# Reshaping a minibinder against arsenate reductase

A glutamate on a helix near the C-terminus stood out in this site on arsenate reductase (glutaredoxin) from Bdellovibrionales, because both helices of the starting 94-residue minibinder reached it. All structures and binding outcomes described here were predicted by computation, and none was measured experimentally.

Target sequence: MRDVIIFHNPKCSKSRETLELLKSNKIQPEIIEYLKTPLNKDKLLQLMALYKGDVRDFVRTKEDLFKELRPTITNKEEIATLLEKHPKLMERPLVVTSDRAAFGRPPEKVLELLT

Starting binder: SSFARREFRRQRRIFLREARIQTRIYTQRFRQRMREYRQRVANGEPPPEDPDVPSTAGEIYRDFLESLYGMLKYLYRKMIQNTLRAVERYRRRQ

Predicted starting complex, target first:
């Protein structure tokens, strides 16, 4: 009934738990493995436009790669540029609908999208 | 209206039942994770390598509270939403 997309990393426990939670609520999301099919800058900007929180939440700042690169992430353009080049720095899972987005951290956070 | 009040009471009963079930499930998961944590510490075992897995007592407790709160908040919102939808359907048929 609802068009739901999950940006998924099957190696991540939170990503797997979030997918199972959506399924248990009778949602079959479209699954995008963003590490295999990288998102371009325009798509990343579209996802950030759906997100109501701090867009810096998109970036996994505790990764060794982030600490090595020490990038600026002060705006959506910088974040989109970073994540297009380095998809593994993207926070996951991200769940989106036509008008909203949420990270499954905890997985139950994404249930907000269903009300 | 009398319909709205009755429908709210019906949906509240459903919510309370589901909330009790989910609280039991999440509490059981929390207790199991805490047992595993205590066993790991007692055995001198290292924490899980996956940084997304809560690995300290504080992290396990926080994960439990945030997850349960998220689920209960959802169930509450569904109660309200279902009540409003039912009242709207009733009004359209009058």
């Amino acid at each position: 009934m609802r068009d739901v997309i999950i940006f998924h990393n099957p190696k991540c426990s939170k990503s797997r738990e979030t997918l199972e939670l959506l399924k248990s609520n009778k949602i079959q999301p479209e699954i995008i493995e963003y590490l295999k099919t990288p998102l371009n800058k325009d798509k990343l900007l579209q996802l950030m436009a759906l997100y109501k929180g701090d867009v810096r939440d998109f970036v996994r700042t505790k990764e060794d790669l982030f600490k090595e690169l020490r990038p600026t992430i002060t705006n959506k353009e910088e974040i989109a540029t970073l994540l297009e080049k380095h998809p593994k720095l993207m926070e996951r899972p991200l769940v989106v609908t036509s008008d909203r987005a949420a990270f499954g951290r905890p997985p139950e956070k994404v249930l907000e999208l269903l009300t | 209206s009398s319909f709205a009040r009755r429908e709210f009471r019906r949906q509240r009963r459903i919510f309370l039942r589901e909330a009790r079930i989910q609280t039991r499930i999440y509490t059981q998961r929390f207790r199991q994770r805490m047992r595993e944590y205590r066993q790991r510490v007692a055995n001198g075992e290292p924490p899980p390598e996956d940084p997304d897995v809560p690995s300290t007592a504080g992290e396990i407790y926080r994960d439990f509270l945030e997850s349960l709160y998220g689920m209960l908040k959802y169930l509450y919102r569904k109660m309200i939403q279902n009540t409003l939808r039912a009242v709207e359907r009733y009004r359209r048929r009058q």

That glutamate, target Glu108, formed hydrogen bonds with Tyr26 on the binder's first helix and Ser67 on its second. Each mutant below carried substitutions in the binder and was compared with the reference, meaning the best design up to that point.

## 1. Tyr74Gln

Compared with the starting reference, Tyr74Gln was predicted to reduce affinity greatly. On the second helix, the tyrosine had rested against target Leu111 and Thr115 and hydrogen-bonded to target Asn25. The mutant could not be placed reliably on the target. Glutamine can still form hydrogen bonds, so the missing ring was the likelier problem.

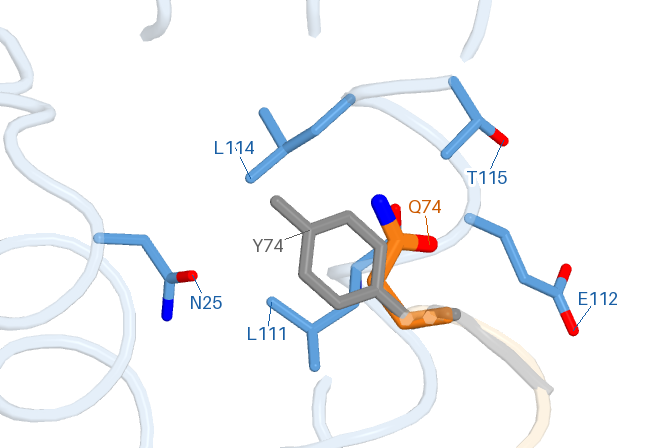
Tyr74Gln overlaid on the reference pose, with the old side chain gray, the new one orange, and target Asn25, Leu111, Glu112, Leu114 and Thr115 blue. Here and below, any dashes link polar atoms that lie close in one sampled model; only those that persist from model to model count as bonds in the text.

## 2. Met71Arg

With Met71Arg, predicted binding went down. The second-helix methionine had lain against target Glu108 and Leu111, whereas arginine only grazed them, and binder Lys73 lost its salt bridge to target Glu112. A charged group probably suited this partly nonpolar patch poorly, despite the nearby glutamate.

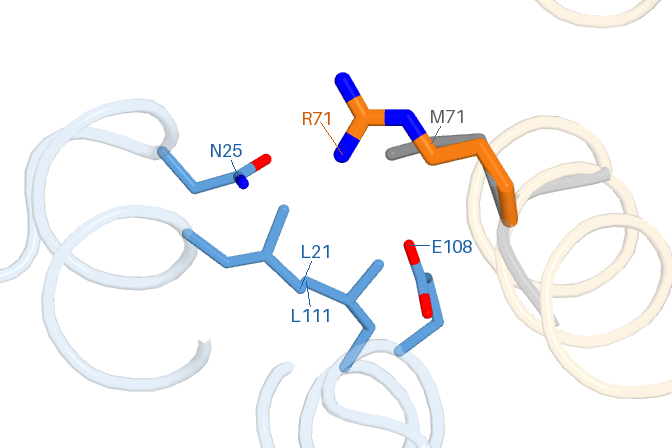
Met71Arg beside target Leu21, Asn25, Glu108 and Leu111.

## 3. Gly58Glu + Arg62Glu

The Gly58Glu + Arg62Glu mutant was modelled to bind about as well as the reference, which was retained. Neither second-helix position made lasting contact with the target before or after, which may explain why a sizeable shift in charge mattered so little.

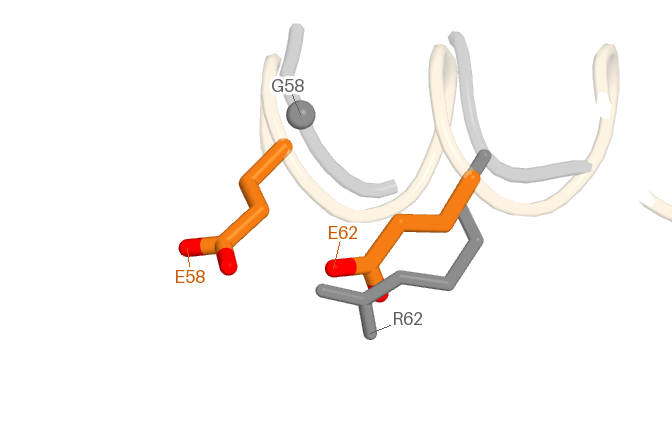
Gly58Glu + Arg62Glu, with no target residue near enough to be drawn.

## 4. Tyr26Asn

After Tyr26Asn, the complex was expected to form far less readily. The tyrosine had both leaned on target Glu108 and hydrogen-bonded to it, and with asparagine no dependable binding arrangement emerged. The shorter side chain presumably could not span the gap from the first helix.

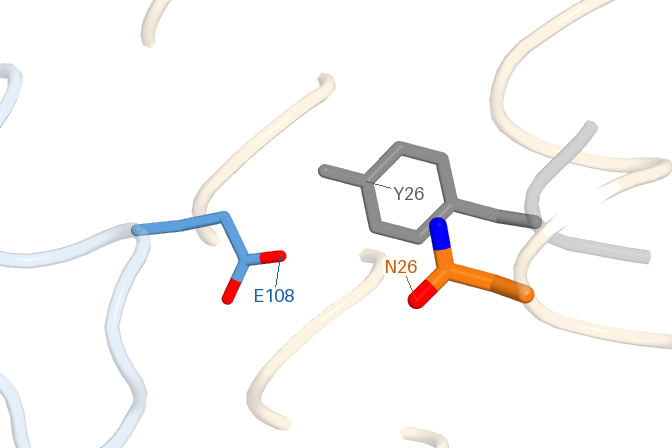
Tyr26Asn near target Glu108.

## 5. Tyr74Asp + Arg77Ala

Tyr74Asp + Arg77Ala was a major setback for predicted binding. Both original side chains had touched target Thr115, and the mutant's position on the target became uncertain. Their effects could not be separated, although mutant 1 suggested that losing the tyrosine could have been enough.

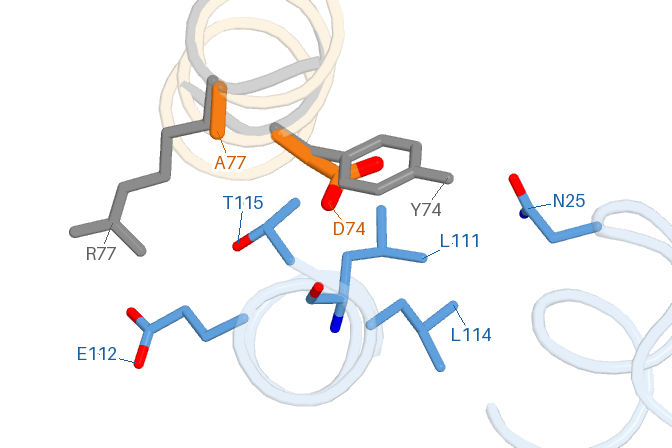
Tyr74Asp + Arg77Ala overlaid on the reference pose, near target Asn25, Leu111 and Thr115.

## 6. Arg33Lys

Relative to the reference, Arg33Lys was predicted to roughly preserve affinity. The first-helix arginine had formed a salt bridge with target Glu17, while lysine found no steady partner. That bridge apparently contributed little, as is common for ion pairs that compete with water. The starting design remained the reference.

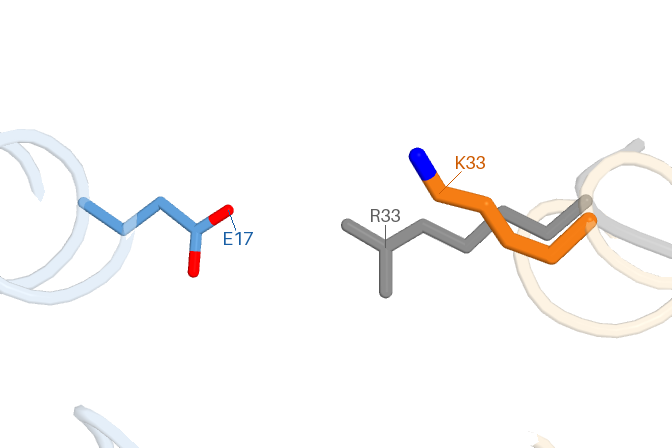
Arg33Lys near target Glu17.

## 7. Glu66Phe + Met71Tyr

Computed binding went up with Glu66Phe + Met71Tyr, and this mutant became the reference. Binder Tyr71 kept methionine's contacts with target Glu108 and Leu111, reached target Leu21 and hydrogen-bonded to target Asn25. Binder Tyr74 gave up its own bond to that asparagine and settled against target Leu114, while binder Asp52 gained a salt bridge to target Arg60.

Earlier on the second helix, Phe66 only brushed target Pro106, where glutamate had made fuller contact. The contacts thus pointed to Tyr71 as the source of the gain, though the paired substitutions left that unproven.

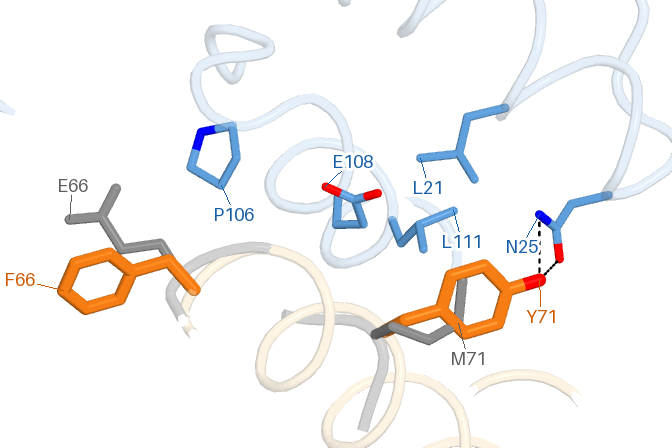
Glu66Phe + Met71Tyr with target Leu21, Asn25, Pro106, Glu108 and Leu111.

## 8. Phe66Tyr + Tyr71Phe

The Phe66Tyr + Tyr71Phe mutant was modelled to bind worse than the new reference. Binder position 66 stayed in marginal contact with target Pro106. Binder Phe71 still met target Leu21, Glu108 and Leu111 but lacked the hydroxyl that had bonded to target Asn25, the most plausible cause of the decline.

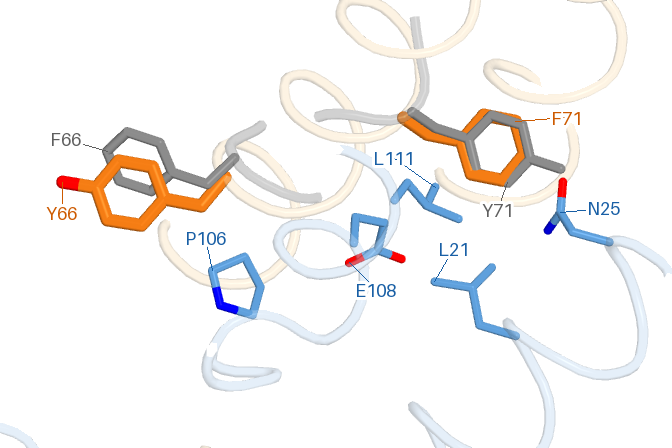
Phe66Tyr + Tyr71Phe with target Leu21, Asn25, Pro106, Glu108 and Leu111.

## 9. Gly70Tyr

With Gly70Tyr, the complex was expected to form more readily, and the substitution was carried into the reference. Glycine, which has no side chain, had scarcely reached target Glu108. Tyrosine spread across target Pro106, Glu108 and Lys109, probably covering the proline ring and the hydrocarbon portions of the charged side chains. Replacing glycine may also have steadied the second helix.

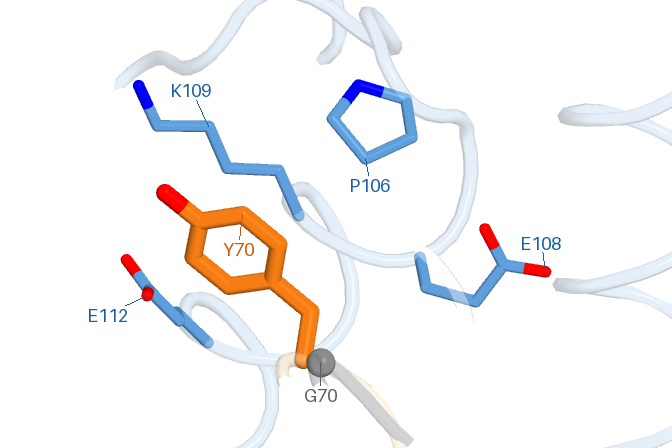
Gly70Tyr with target Pro106, Glu108, Lys109 and Glu112.

## 10. Arg77His

Introduced into this reference, Arg77His was a setback for predicted binding. Histidine touched target Thr115 as arginine had, but further back along the second helix, Tyr71 lost contact with target Leu21. The cost may therefore have been indirect, since the local contact did not explain it.

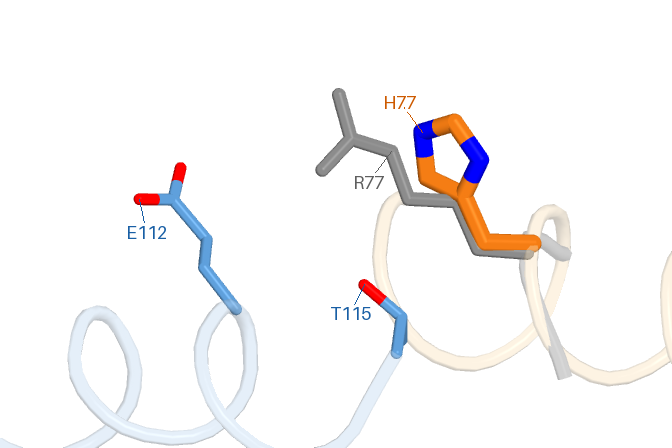
Arg77His beside target Glu112 and Thr115.

## 11. Tyr70Arg

Tyr70Arg was predicted to reduce affinity relative to the reference. Arginine lay against the same target residues, Pro106, Glu108 and Lys109, and binder Tyr74 even regained its hydrogen bond to target Asn25. The contacts alone did not account for the loss, but a rigid ring may have covered this surface better than a flexible, charged chain.

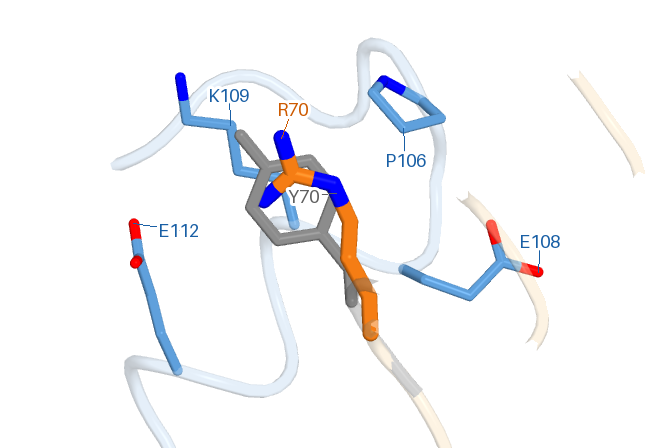
Tyr70Arg with target Pro106, Glu108, Lys109 and Glu112.

## 12. Arg77Gln

With Arg77Gln, computed binding stayed about level, and the reference was kept. Glutamine maintained the contact with target Thr115. A positive charge therefore seemed unnecessary here, and histidine's poorer showing more likely reflected its shape.

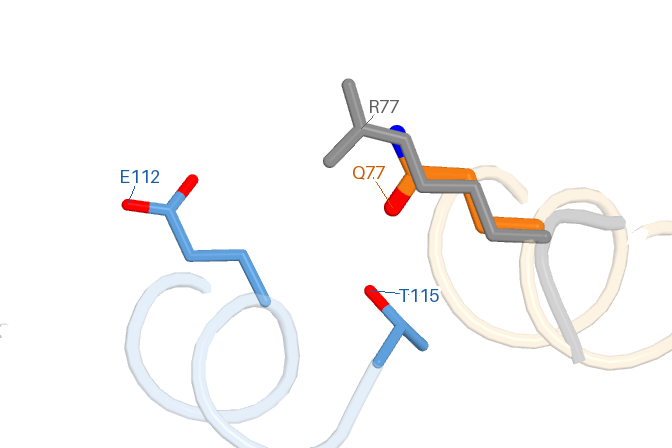
Arg77Gln beside target Glu112 and Thr115.

## 13. Tyr70Gly + Tyr71Met

The Tyr70Gly + Tyr71Met mutant was modelled to bind far worse. Restoring these starting residues removed their contacts with target Pro106, Lys109, Leu21 and Asn25, and binder Ser67 no longer sat snugly against target Glu108. Binder Tyr74 recovered its bond to target Asn25, evidently without compensating. Because binder Phe66 was still present, the result supported the joint value of the two tyrosines.

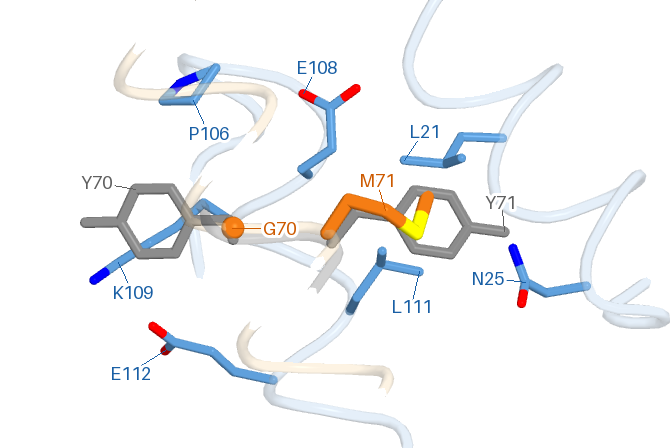
Tyr70Gly + Tyr71Met with target Leu21, Asn25, Pro106, Glu108, Lys109 and Leu111.

## 14. Tyr70Ser + Tyr74Leu

After Tyr70Ser + Tyr74Leu, the complex was expected to form much less readily. Binder Tyr70 had covered the surface around target Pro106, and binder Tyr74 had met target Leu111, Leu114 and Thr115. Without them, no trustworthy placement was found. A small polar residue and an aliphatic one apparently could not stand in for the two rings, though their separate costs were unknown.

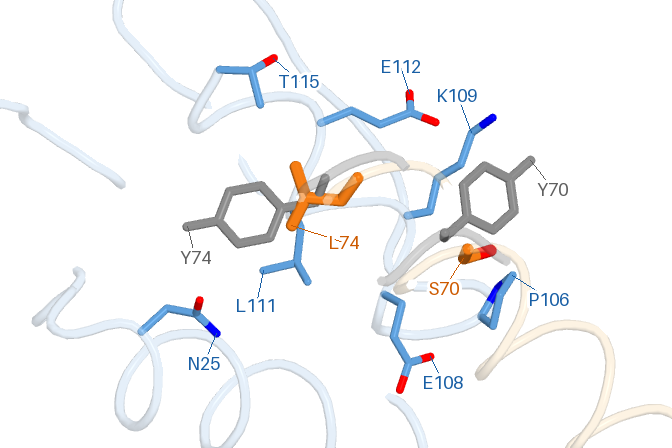
Tyr70Ser + Tyr74Leu with target Pro106, Glu108, Lys109, Leu111 and Thr115.

## 15. Tyr74Glu

Tyr74Glu was a severe setback for predicted binding. Glutamate retained target Leu111 but lost target Leu114 and Thr115. Binder Ser67, Tyr71 and Arg77 also lost packing against target Glu108, Leu21 and Thr115, respectively.

In the binder's loop, Asp50 gained a hydrogen bond to the backbone of target Ser13, and Asp52 met target Cys12, but these did not make up the difference. The ring at position 74 seemed to help seat a whole stretch of the second helix.

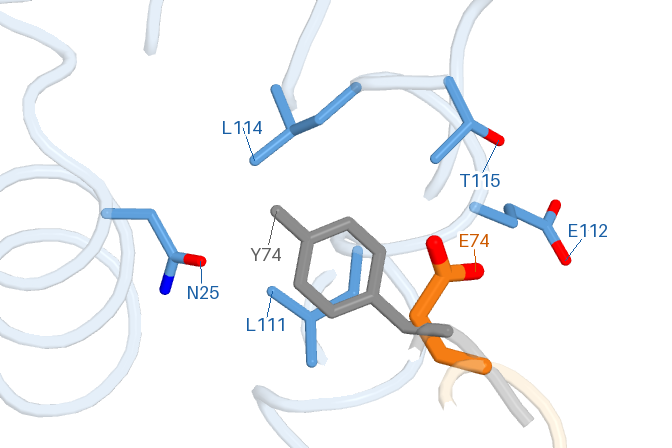
Tyr74Glu with target Asn25, Leu111, Glu112, Leu114 and Thr115.

## 16. Phe66Tyr + Arg77Asn

Phe66Tyr + Arg77Asn was predicted to leave affinity about unchanged and was not carried forward. Binder position 66 still only skimmed target Pro106, and asparagine kept the contact with target Thr115. This tolerance of Phe66Tyr strengthened the inference that Tyr71Phe had caused the decline in mutant 8.

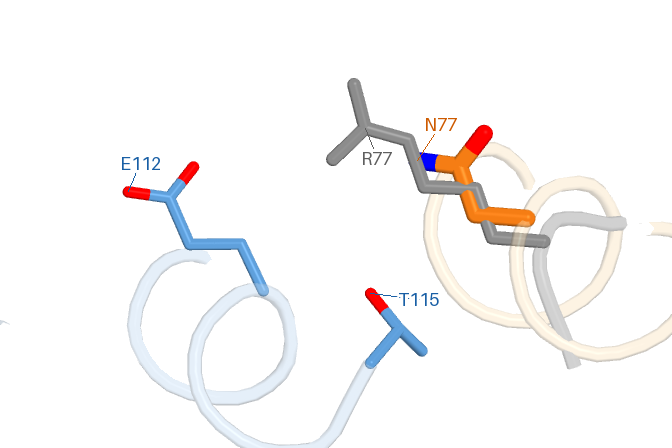
Arg77Asn beside target Glu112 and Thr115.

## 17. Val41Gln + Ser67Arg

Computed binding held roughly steady with Val41Gln + Ser67Arg, leaving the reference in place. Position 41, on the first helix, had no lasting target contact in either form. Binder Arg67 exchanged serine's hydrogen bond for salt bridges to target Glu17 and Glu108 and lay against target Pro107, but it also approached the like charge of target Lys14.

Elsewhere, binder Asp52 gained a backbone hydrogen bond to that lysine, while binder Arg33, Asp52 and Asp63 lost their bridges to target Glu17, Arg92 and Lys14, respectively. The gains and losses appeared to cancel.

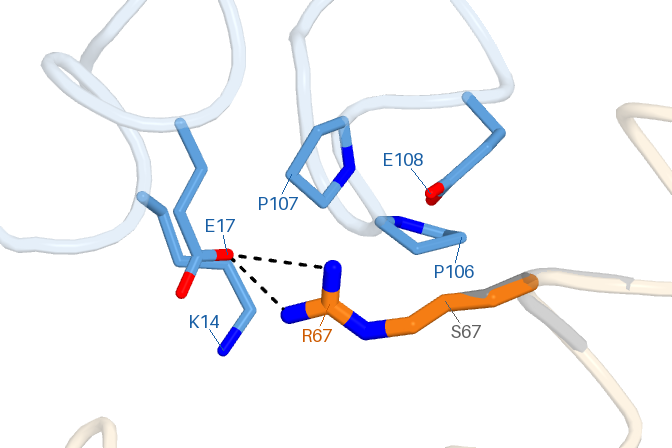
Ser67Arg with target Lys14, Glu17, Pro106, Pro107 and Glu108.

## 18. Ser67Glu + Tyr71Ala

The Ser67Glu + Tyr71Ala mutant was modelled to bind far worse. Binder Glu67 put a negative charge beside target Glu108, where serine had offered a hydrogen bond. Binder Ala71 hardly reached that glutamate and lost target Leu21, Asn25 and Leu111. Repulsion and lost packing could both have contributed, despite a new salt bridge from binder Arg29 to target Glu108.

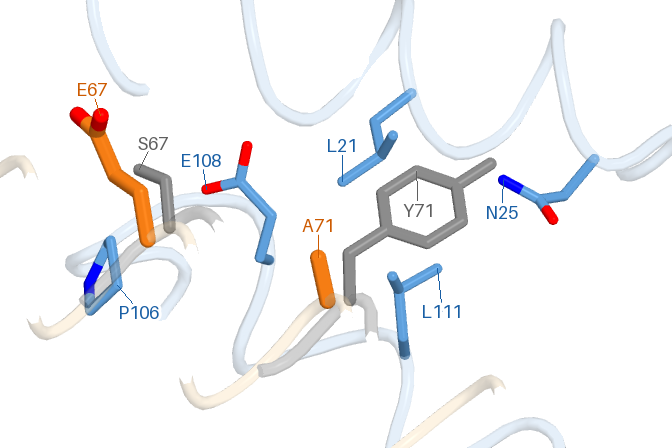
Ser67Glu + Tyr71Ala with target Leu21, Asn25, Pro106, Glu108 and Leu111.

## 19. Asp52Glu

With Asp52Glu, the complex was expected to form about as readily, so the reference stood. The loop aspartate had touched target Lys14 and paired with target Arg92 and Arg105. The longer glutamate bridged both arginines and target Arg60, but lost the lysine contact and came near the negatively charged target Glu91, probably an even trade.

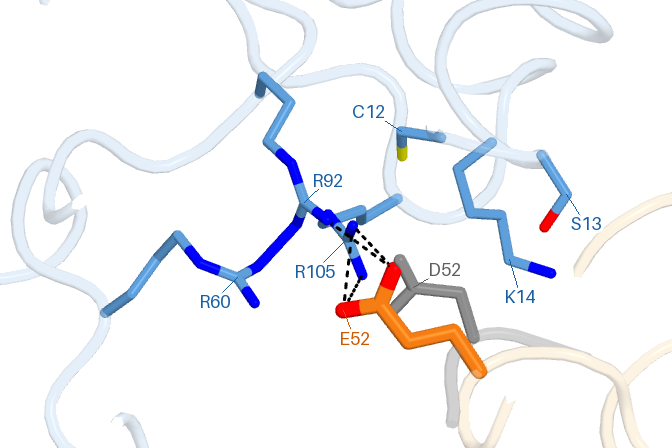
Asp52Glu with target Lys14, Arg60, Arg92 and Arg105.

## The final design and what the target favored

The best design was mutant 9, which carried Glu66Phe + Gly70Tyr + Met71Tyr relative to the start. It was predicted to bind far better than the starting binder, and its interface was modelled with confidence.

Final binder: SSFARREFRRQRRIFLREARIQTRIYTQRFRQRMREYRQRVANGEPPPEDPDVPSTAGEIYRDFLFSLYYYLKYLYRKMIQNTLRAVERYRRRQ

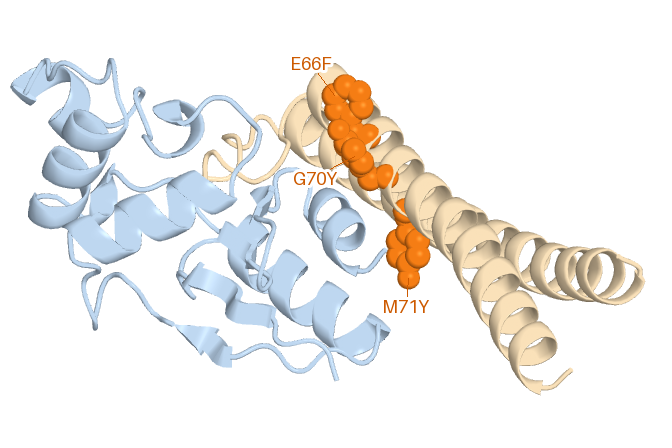
The final complex, with the target pale blue, the binder pale orange and the side chains that differ from the start as orange spheres.

The predictions favored tyrosines gathered around target Glu108 and the neighboring leucines. Binder Tyr26 hydrogen-bonded to that glutamate, and binder Tyr70 covered it along with target Pro106 and Lys109. Binder Tyr71 combined packing against target Leu21 and Leu111 with a hydrogen bond to target Asn25, while binder Tyr74 lay over target Leu111, Leu114 and Thr115.

Other binder positions allowed more choice in the predictions: arginine or lysine at 33, either acidic residue at 52, phenylalanine or tyrosine at 66, serine or arginine at 67, and arginine, glutamine or asparagine at 77. The predictions argued against replacing the interface tyrosines with small or charged residues and against histidine at 77. Less certainly, because the evidence came from paired substitutions, they also disfavored removing the hydroxyl at 71 or placing a negative charge at 67, next to target Glu108.